Student: Which surface does this nanobody cover on its target, ferrous iron transport protein A from Eubacteriales?

The target sequence is MPLTMVNEGMQVVLLKINEEKKLKKRLQDLGLFDGVKFDVISNDMRGPFIINVMGSKLVLDRGTAQKIIVREAR

The starting nanobody is EVQLVESGGGLVQAGGSLRLSCAASGRTSSILIMGWFRQAPGKERTFVARIVLSSGSTYYADSVKGRFTISRDNAKNTVYLQMNSLKPEDTAIYYCAAAARTPSGELDKYWGQGTQVTVSS

In silico complex, binder last:
């Protein structure tokens, strides 16, 4: 499911990035590789989309977050 | 398969510096990210710094920004943590970590054994 559909406080696993190589590489440079686990810190419909990847907080615009496909971690 | 060995820990006075090293061996070409975590007695392991090996992009915990620098030497499969302006609060066991791909394509996390850093006042 797109990352924008995940509730705050949930942990997810990155499955794929639905985008061109340029955006995918930029996100990988931030640590967003296929299979990485991360936490959704903030998903306010009007505010920034914030995640925690390996202890660092990243701010994503919602258009970018919508292109990141995840599953919930058990 | 991926093994991490830390070195460089020790006893240092407040305001001093130490440089930690972490040498990776085994399937080192599969490593995507390396970093440092620390654990003070009775506390949970916390993030310190990480580096994406392909790009060199670095990330730091707020508590260490401006004082600690993570760097890499890809030819030696080694990352470093330069720790300056050390404080007693930095006292912890420092663990090297790596995120690496398994042969099945899964991304797994690997840990070193840890190295003690003690900062005296």

Tutor: It covers the end of a helix, with the target's Asp29 and Leu30, the following loop and strand through Phe33 to Val36, and a neighbouring turn around Met54. Numbering is sequential along each chain, with no antibody scheme. All the structures and changes in binding here are computed, and none is measured.

Student: The first mutant combines R50M and R101L. The binder's Arg50, in CDR2, hydrogen-bonds to the target's Ser56 and the backbone of Leu30 and Val53, and lies against Met54. Arg101, in CDR3, rests on the target's Asp34 and bonds to its backbone. How would you describe the impact?

Tutor: Strongly negative, the predictions say. No reliable bound arrangement emerges. Neither new side chain can donate those hydrogen bonds, though we cannot apportion the blame.

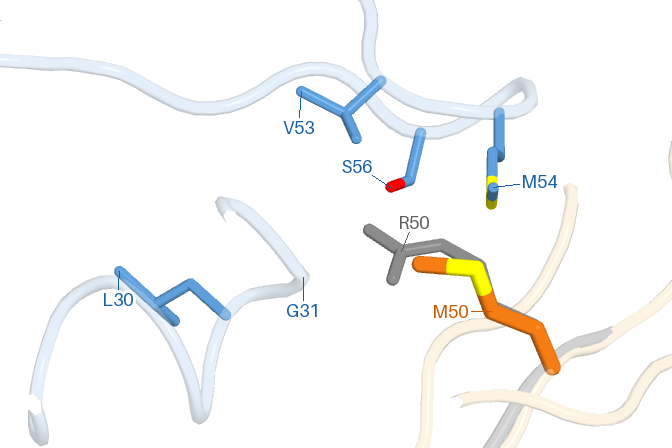
R50M overlaid on the earlier pose near target Leu30, Val53, Met54 and Ser56, with the old side chain gray, the new one orange and target residues blue. These views use one predicted model apiece and draw its polar contacts as dashes; some don't hold up in repeat predictions, and the text doesn't count them.

Student: Next come R101K and L107Y. Arg101 meets Asp34, while the binder's Leu107, also in CDR3, lies against the target's Gly35 and Val36. Better or worse than the best design so far?

Tutor: Far worse, by prediction, with no dependable placement on the target. Lysine keeps the charge but lacks arginine's flat, branched tip, and tyrosine may crowd the strand. Either could matter.

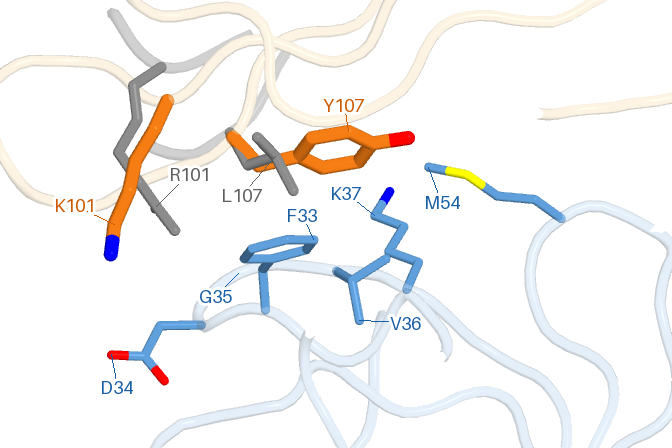
R101K and L107Y overlaid on the earlier pose near target Asp34, Gly35 and Val36.

Student: Would R50Y alone, replacing the arginine that bonds to Leu30, Val53 and Ser56, be a gain or a loss?

Tutor: A predicted loss, and the binder's position becomes uncertain. Tyrosine's hydroxyl probably cannot serve several acceptors at once as arginine's guanidinium group does.

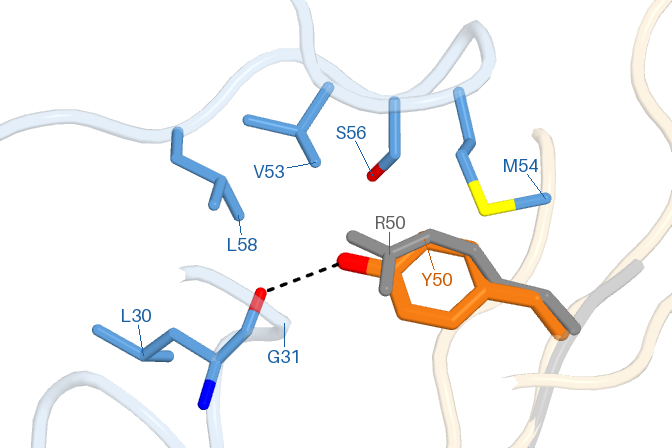
R50Y with target Leu30, Val53, Met54 and Ser56.

Student: The binder's Tyr59, in CDR2, bonds to the backbone of the target's Asp29 and leans on Leu30, Ser56 and Leu58. What is the impact of Y59V?

Tutor: Strongly positive in the predictions, so this becomes the best design so far. Valine only grazes Leu30 and Ser56, while the binder's Ser57 takes over contact with Asp29 from its Ser55. Fewer contacts at 59 hardly explain the gain, but losing the ring may let CDR2 settle more comfortably.

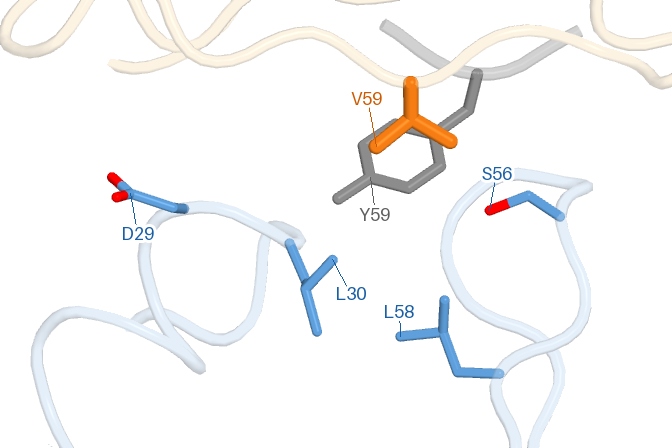
Y59V with target Asp29, Leu30, Ser56 and Leu58.

Student: With Val59 kept, does L32D do better or worse? The binder's Leu32, in CDR1, sits against the target's Phe33.

Tutor: Much worse, as modelled, and no convincing complex forms. A short, charged side chain is probably a poor partner for a phenyl ring, since it gives up water with little in return.

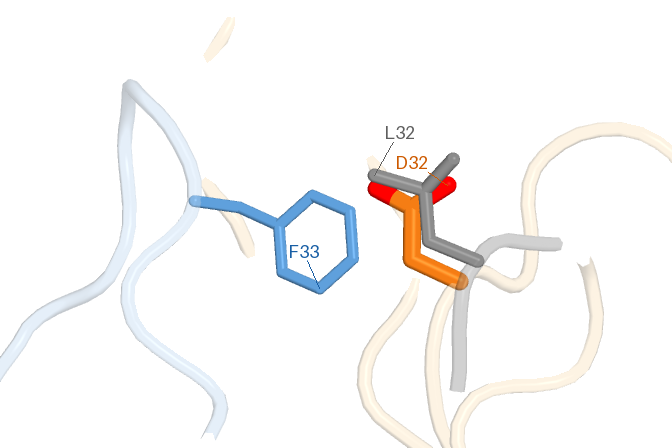
L32D with target Phe33.

Student: What about L32K with V59Y? Leu32 covers Phe33, and Val59 lightly touches Leu30 and Ser56. Gain or loss?

Tutor: A computed loss. Lys32 still lies against Phe33, perhaps through its hydrocarbon stem, and Tyr59 meets Ser56 and Leu58. The binder's Glu106 gains a salt bridge to the target's Lys37, and Leu107 a backbone bond to Gly35, but Ser57 loses its bond to Asp29's backbone. The restored tyrosine is a plausible cause, though lysine may contribute.

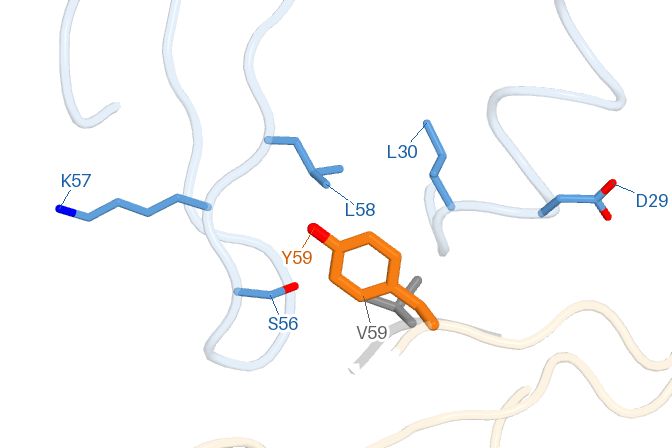
V59Y with target Asp29, Leu30, Ser56 and Leu58.

Student: Now I33V and L107G. The binder's Ile33, in CDR1, nestles among the target's Gly31, Phe33 and Met54, and Leu107 covers Gly35 and Val36. What is the effect?

Tutor: Very negative, most likely, with no trustworthy docking predicted. Both edits remove nonpolar surface, and glycine may also loosen CDR3. Their separate effects are unknown.

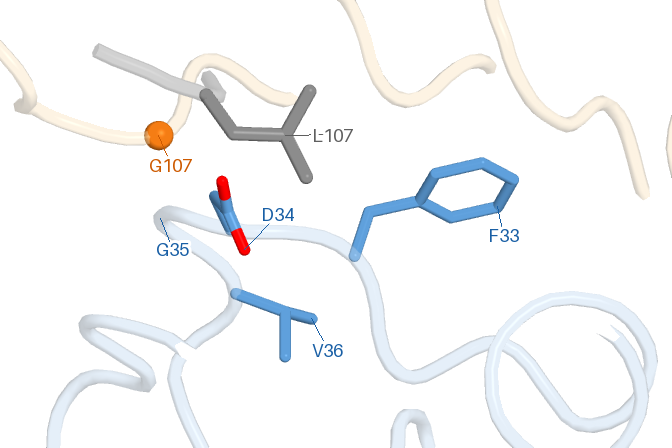
L107G overlaid on the earlier pose near target Phe33, Asp34, Gly35 and Val36.

Student: Is V59A with R101M better or worse? Val59 brushes Leu30 and Ser56, and Arg101 bonds to Asp34's backbone.

Tutor: It is expected to bind far worse, and its placement is unresolved. Methionine has much of arginine's length but no hydrogen-bond donor, while alanine may be too small to reach Leu30.

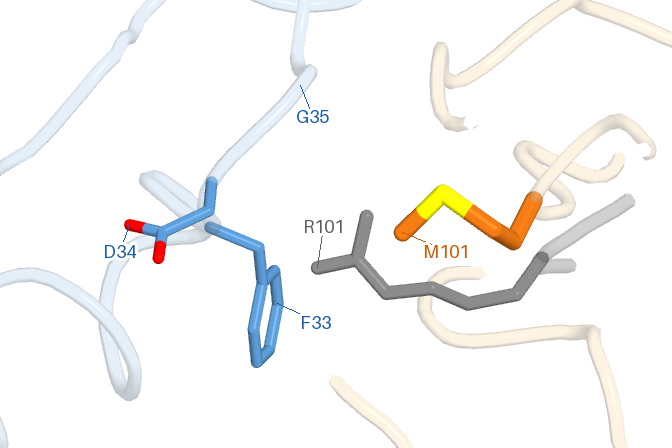
R101M with target Phe33, Asp34 and Gly35.

Student: Would A99I with R101L be a gain or a loss? The binder's Ala99, in CDR3, just reaches Met54, and Arg101 has its bond to Asp34.

Tutor: A large predicted loss. Ile99 rests against Met54, but Leu101 makes no lasting contact with the target. The added packing apparently cannot make up for the missing bond, though isoleucine could bring strain of its own.

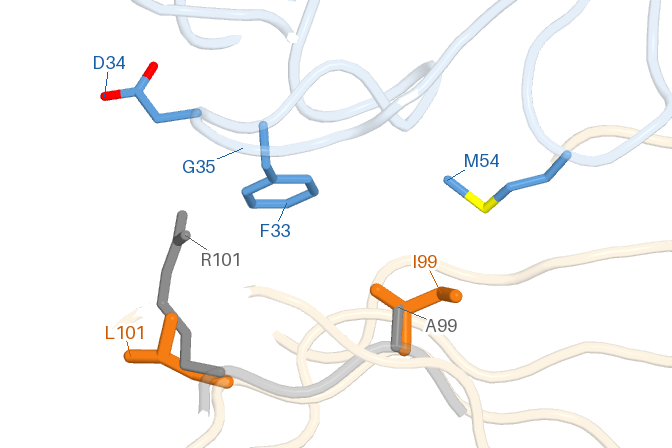
A99I and R101L with target Phe33, Asp34, Gly35 and Met54.

Student: How about the impact of R50G with R101Y? These replace the arginine bonding to Leu30, Val53 and Ser56 and the one bonding to Asp34.

Tutor: Heavily negative, by computation, without a credible binding position. Glycine probably leaves a hole at 50, and a rigid tyrosine may not reach the backbone that Arg101 does.

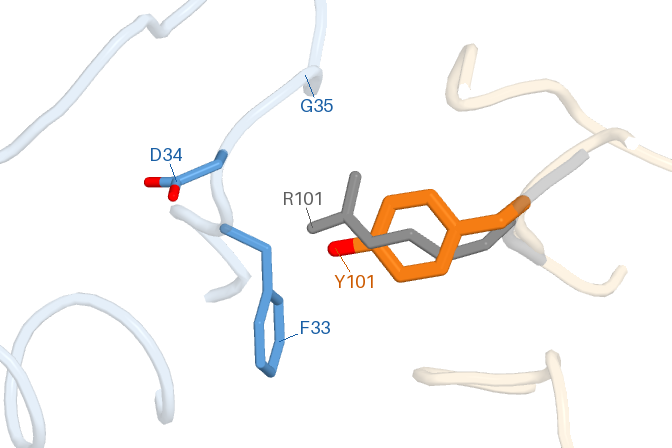
R101Y overlaid on the earlier pose near target Phe33, Asp34 and Gly35.

Student: The binder's Val52, in CDR2, touches the target's Asp29 and Phe33. Does V52N beat the best design so far?

Tutor: It is predicted to bind worse. Asn52 bonds to the backbone of the target's Gln28 and still touches Asp29, but leaves Phe33. Ser57 also switches its bond from Asp29's backbone to its side chain. Nonpolar cover for Phe33 seems to be worth more than the new hydrogen bond.

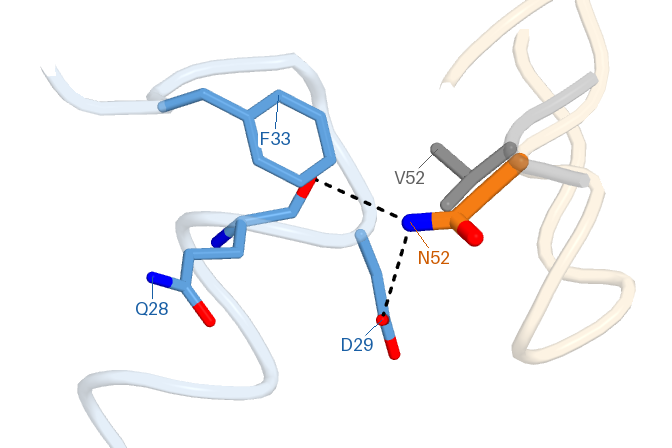
V52N with target Gln28, Asp29 and Phe33.

Student: The binder's Glu106, in CDR3, has no persistent target contact in this design. Is E106D a gain or a loss?

Tutor: Neither one, in the predictions. Aspartate also stays unengaged, although Val59 sits more closely against Leu30. Keeping the charge at a loosely involved position probably changes little, and Glu106 stays.

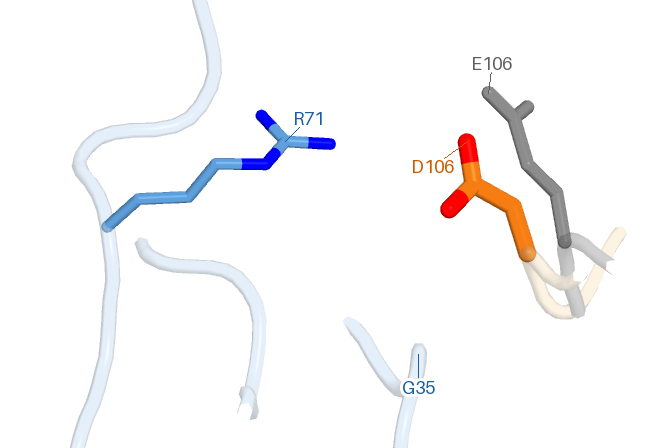
E106D with target Gly35 and Arg71.

Student: The binder's Lys109, in CDR3, skims Met54. How would you describe K109L?

Tutor: Positive, according to the predictions, and it is carried forward. Leu109 has no steady hold on the target here. Leu107 gains a backbone-to-backbone bond with Gly35, while Arg50 loses its contact with Met54. The benefit may be indirect, through the way CDR3 sits.

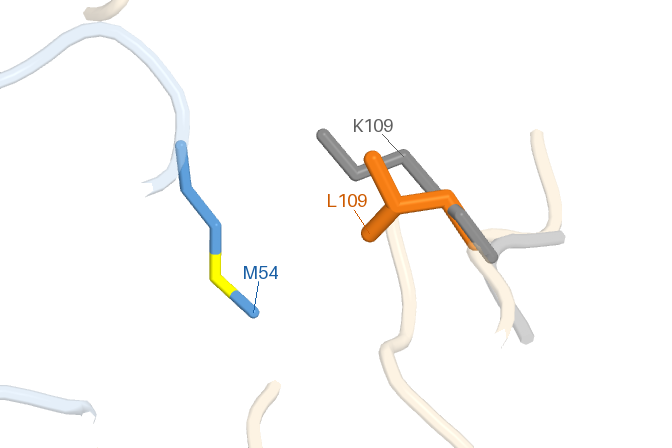
K109L with target Met54.

Student: On that design, take V59Y with S104R. Val59 brushes Leu30 and Ser56, and the binder's Ser104, in CDR3, has no regular partner. Better or worse?

Tutor: Far worse, as computed. Tyr59 lies against Leu30, Ser56 and Leu58, while Arg104 finds no partner. Since the earlier lone swap favored valine, I suspect the tyrosine despite its fuller contact, but Arg104 is not cleared.

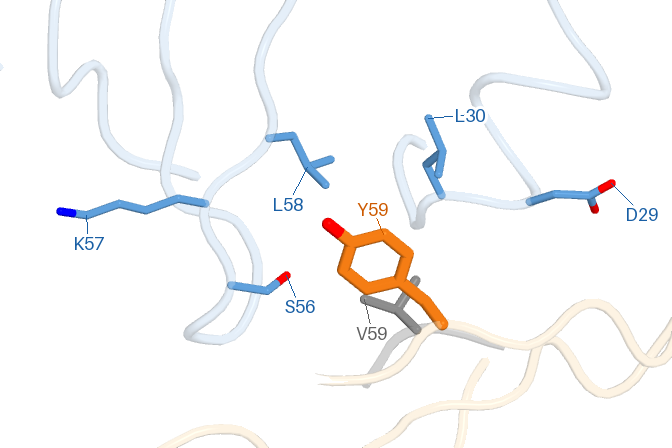
V59Y with target Asp29, Leu30, Ser56 and Leu58.

Student: The binder's Pro103, in CDR3, makes no sustained contact with the target. Would P103R be a gain or a loss?

Tutor: Neither is predicted, so proline stays. Arginine makes no sustained contact either, and this part of the loop probably faces solvent.

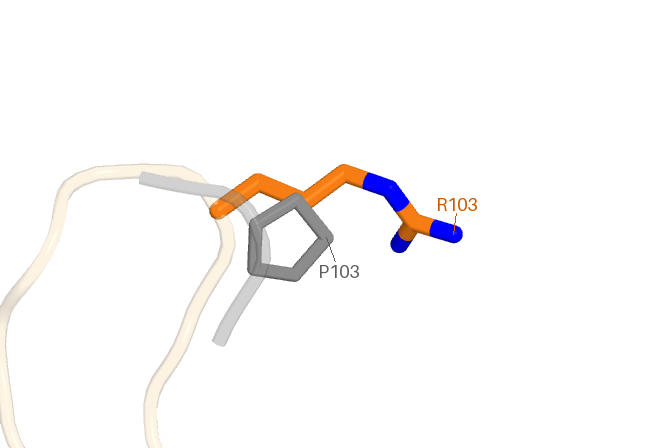
P103R, with no target residue close enough to be drawn.

Student: Next are A99Q and G105L. Ala99 just reaches Met54, and the binder's Gly105, in CDR3, grazes Asp34 and Gly35. What is the impact?

Tutor: Negligible, the predictions suggest, and neither edit is kept. Gln99 lies against Met54, as Arg50 does again, while Leu105 only grazes the same residues as glycine. The edits could each be neutral or could cancel out.

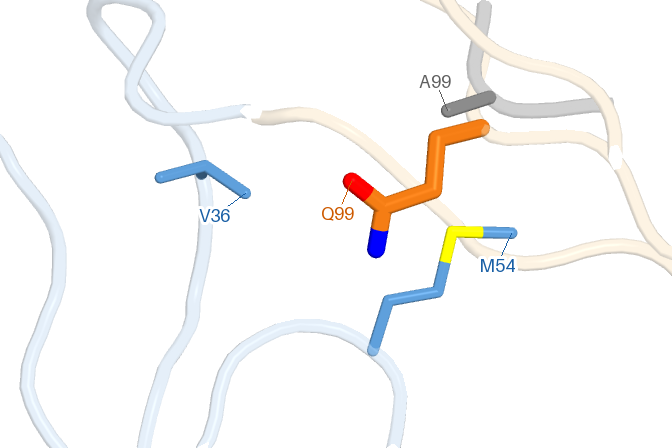
A99Q with target Val36 and Met54.

Student: Is R50W with E106Y better or worse? Arg50 bonds to Leu30, Val53 and Ser56, and in the best design so far Glu106 forms a salt bridge with the target's Arg71.

Tutor: Much worse, by prediction, with no well-defined complex. Tryptophan is probably too bulky and too poor in donors for Arg50's site, and tyrosine lacks the charge to pair with Arg71.

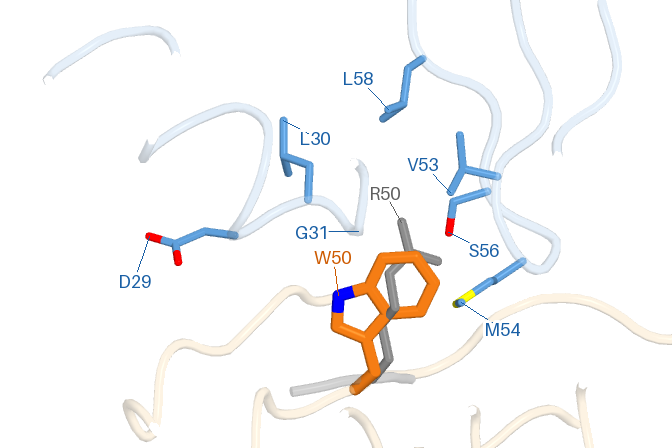
R50W with target Leu30, Val53, Met54 and Ser56.

Student: What about A97M with G105L? The binder's Ala97, at the base of CDR3, has no stable target contact, and Gly105 grazes Asp34 and Gly35. Gain or loss?

Tutor: A predicted gain, and both edits enter the best design so far. Met97 just reaches Met54, Arg50 regains its contact there, and Leu105 remains peripheral. Methionine may fill space beneath CDR3, but neither edit appears alone, and such light contacts do not settle the reason.

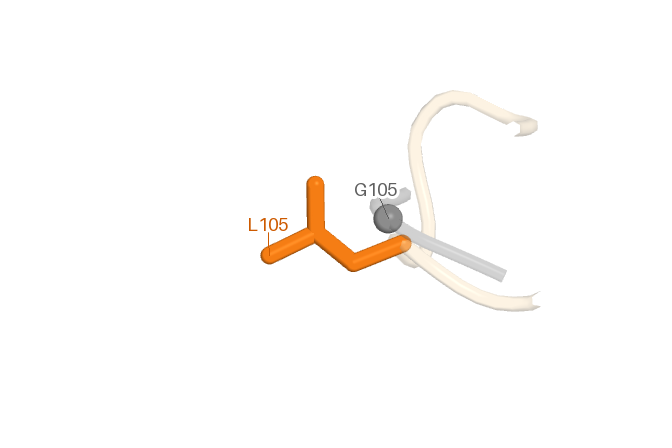
G105L, with no target residue close enough to be drawn.

Student: How would you describe R101V alone, replacing the arginine that bonds to Asp34's backbone?

Tutor: Strongly negative, as predicted, with no reliable bound arrangement. This isolates position 101 and fits the other mutants there, suggesting that arginine's reach and hydrogen bonding are hard to replace.

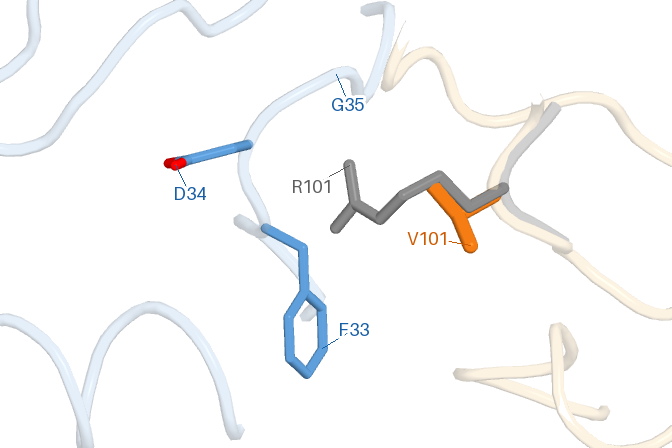
R101V overlaid on the earlier pose near target Phe33, Asp34 and Gly35.

Student: Which design comes out best overall?

Tutor: The one carrying Y59V, A97M, G105L and K109L. It is predicted to bind far better than the start, with a confidently modelled interface.

Its sequence is EVQLVESGGGLVQAGGSLRLSCAASGRTSSILIMGWFRQAPGKERTFVARIVLSSGSTVYADSVKGRFTISRDNAKNTVYLQMNSLKPEDTAIYYCMAAARTPSLELDLYWGQGTQVTVSS

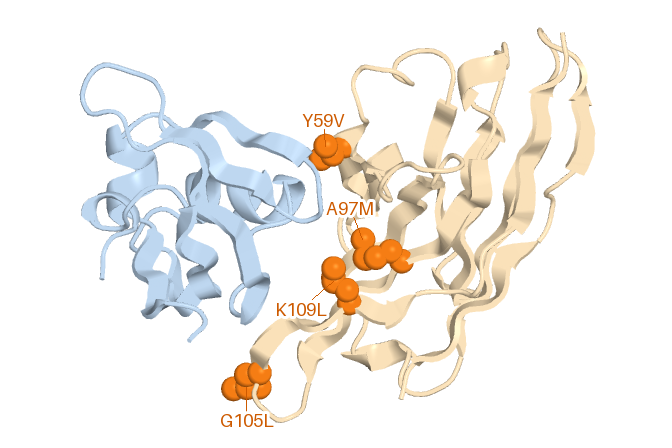
The whole final complex, with the target pale blue, the binder pale orange and side chains that differ from the start as orange spheres.

Student: So what does this target want from a binder?

Tutor: The predictions favor arginine at binder positions 50 and 101, donating hydrogen bonds to the target's backbone at Leu30, Val53 and Asp34, and to Ser56. They also favor nonpolar cover for the target's Phe33 from Leu32, Ile33 and Val52, and a compact valine at 59 beside Leu30, with Ser55 and Ser57 bonding to Asp29.

In the final model, the target's Met54 is surrounded by the binder's Ile33, Phe37, Arg50 and Leu109, and nonpolar residues at both ends of CDR3 appear helpful. Leu107 lies along Gly35 and Val36 with a backbone bond, while Glu106 pairs with the target's Lys37 and Arg71, although the evidence for needing that charge is thinner. Position 103 looks tolerant.

The predictions argue against replacing either arginine, putting short polar or acidic side chains against Phe33, or returning tyrosine to 59. Here, a mutant with extra contacts is often no better in predicted binding.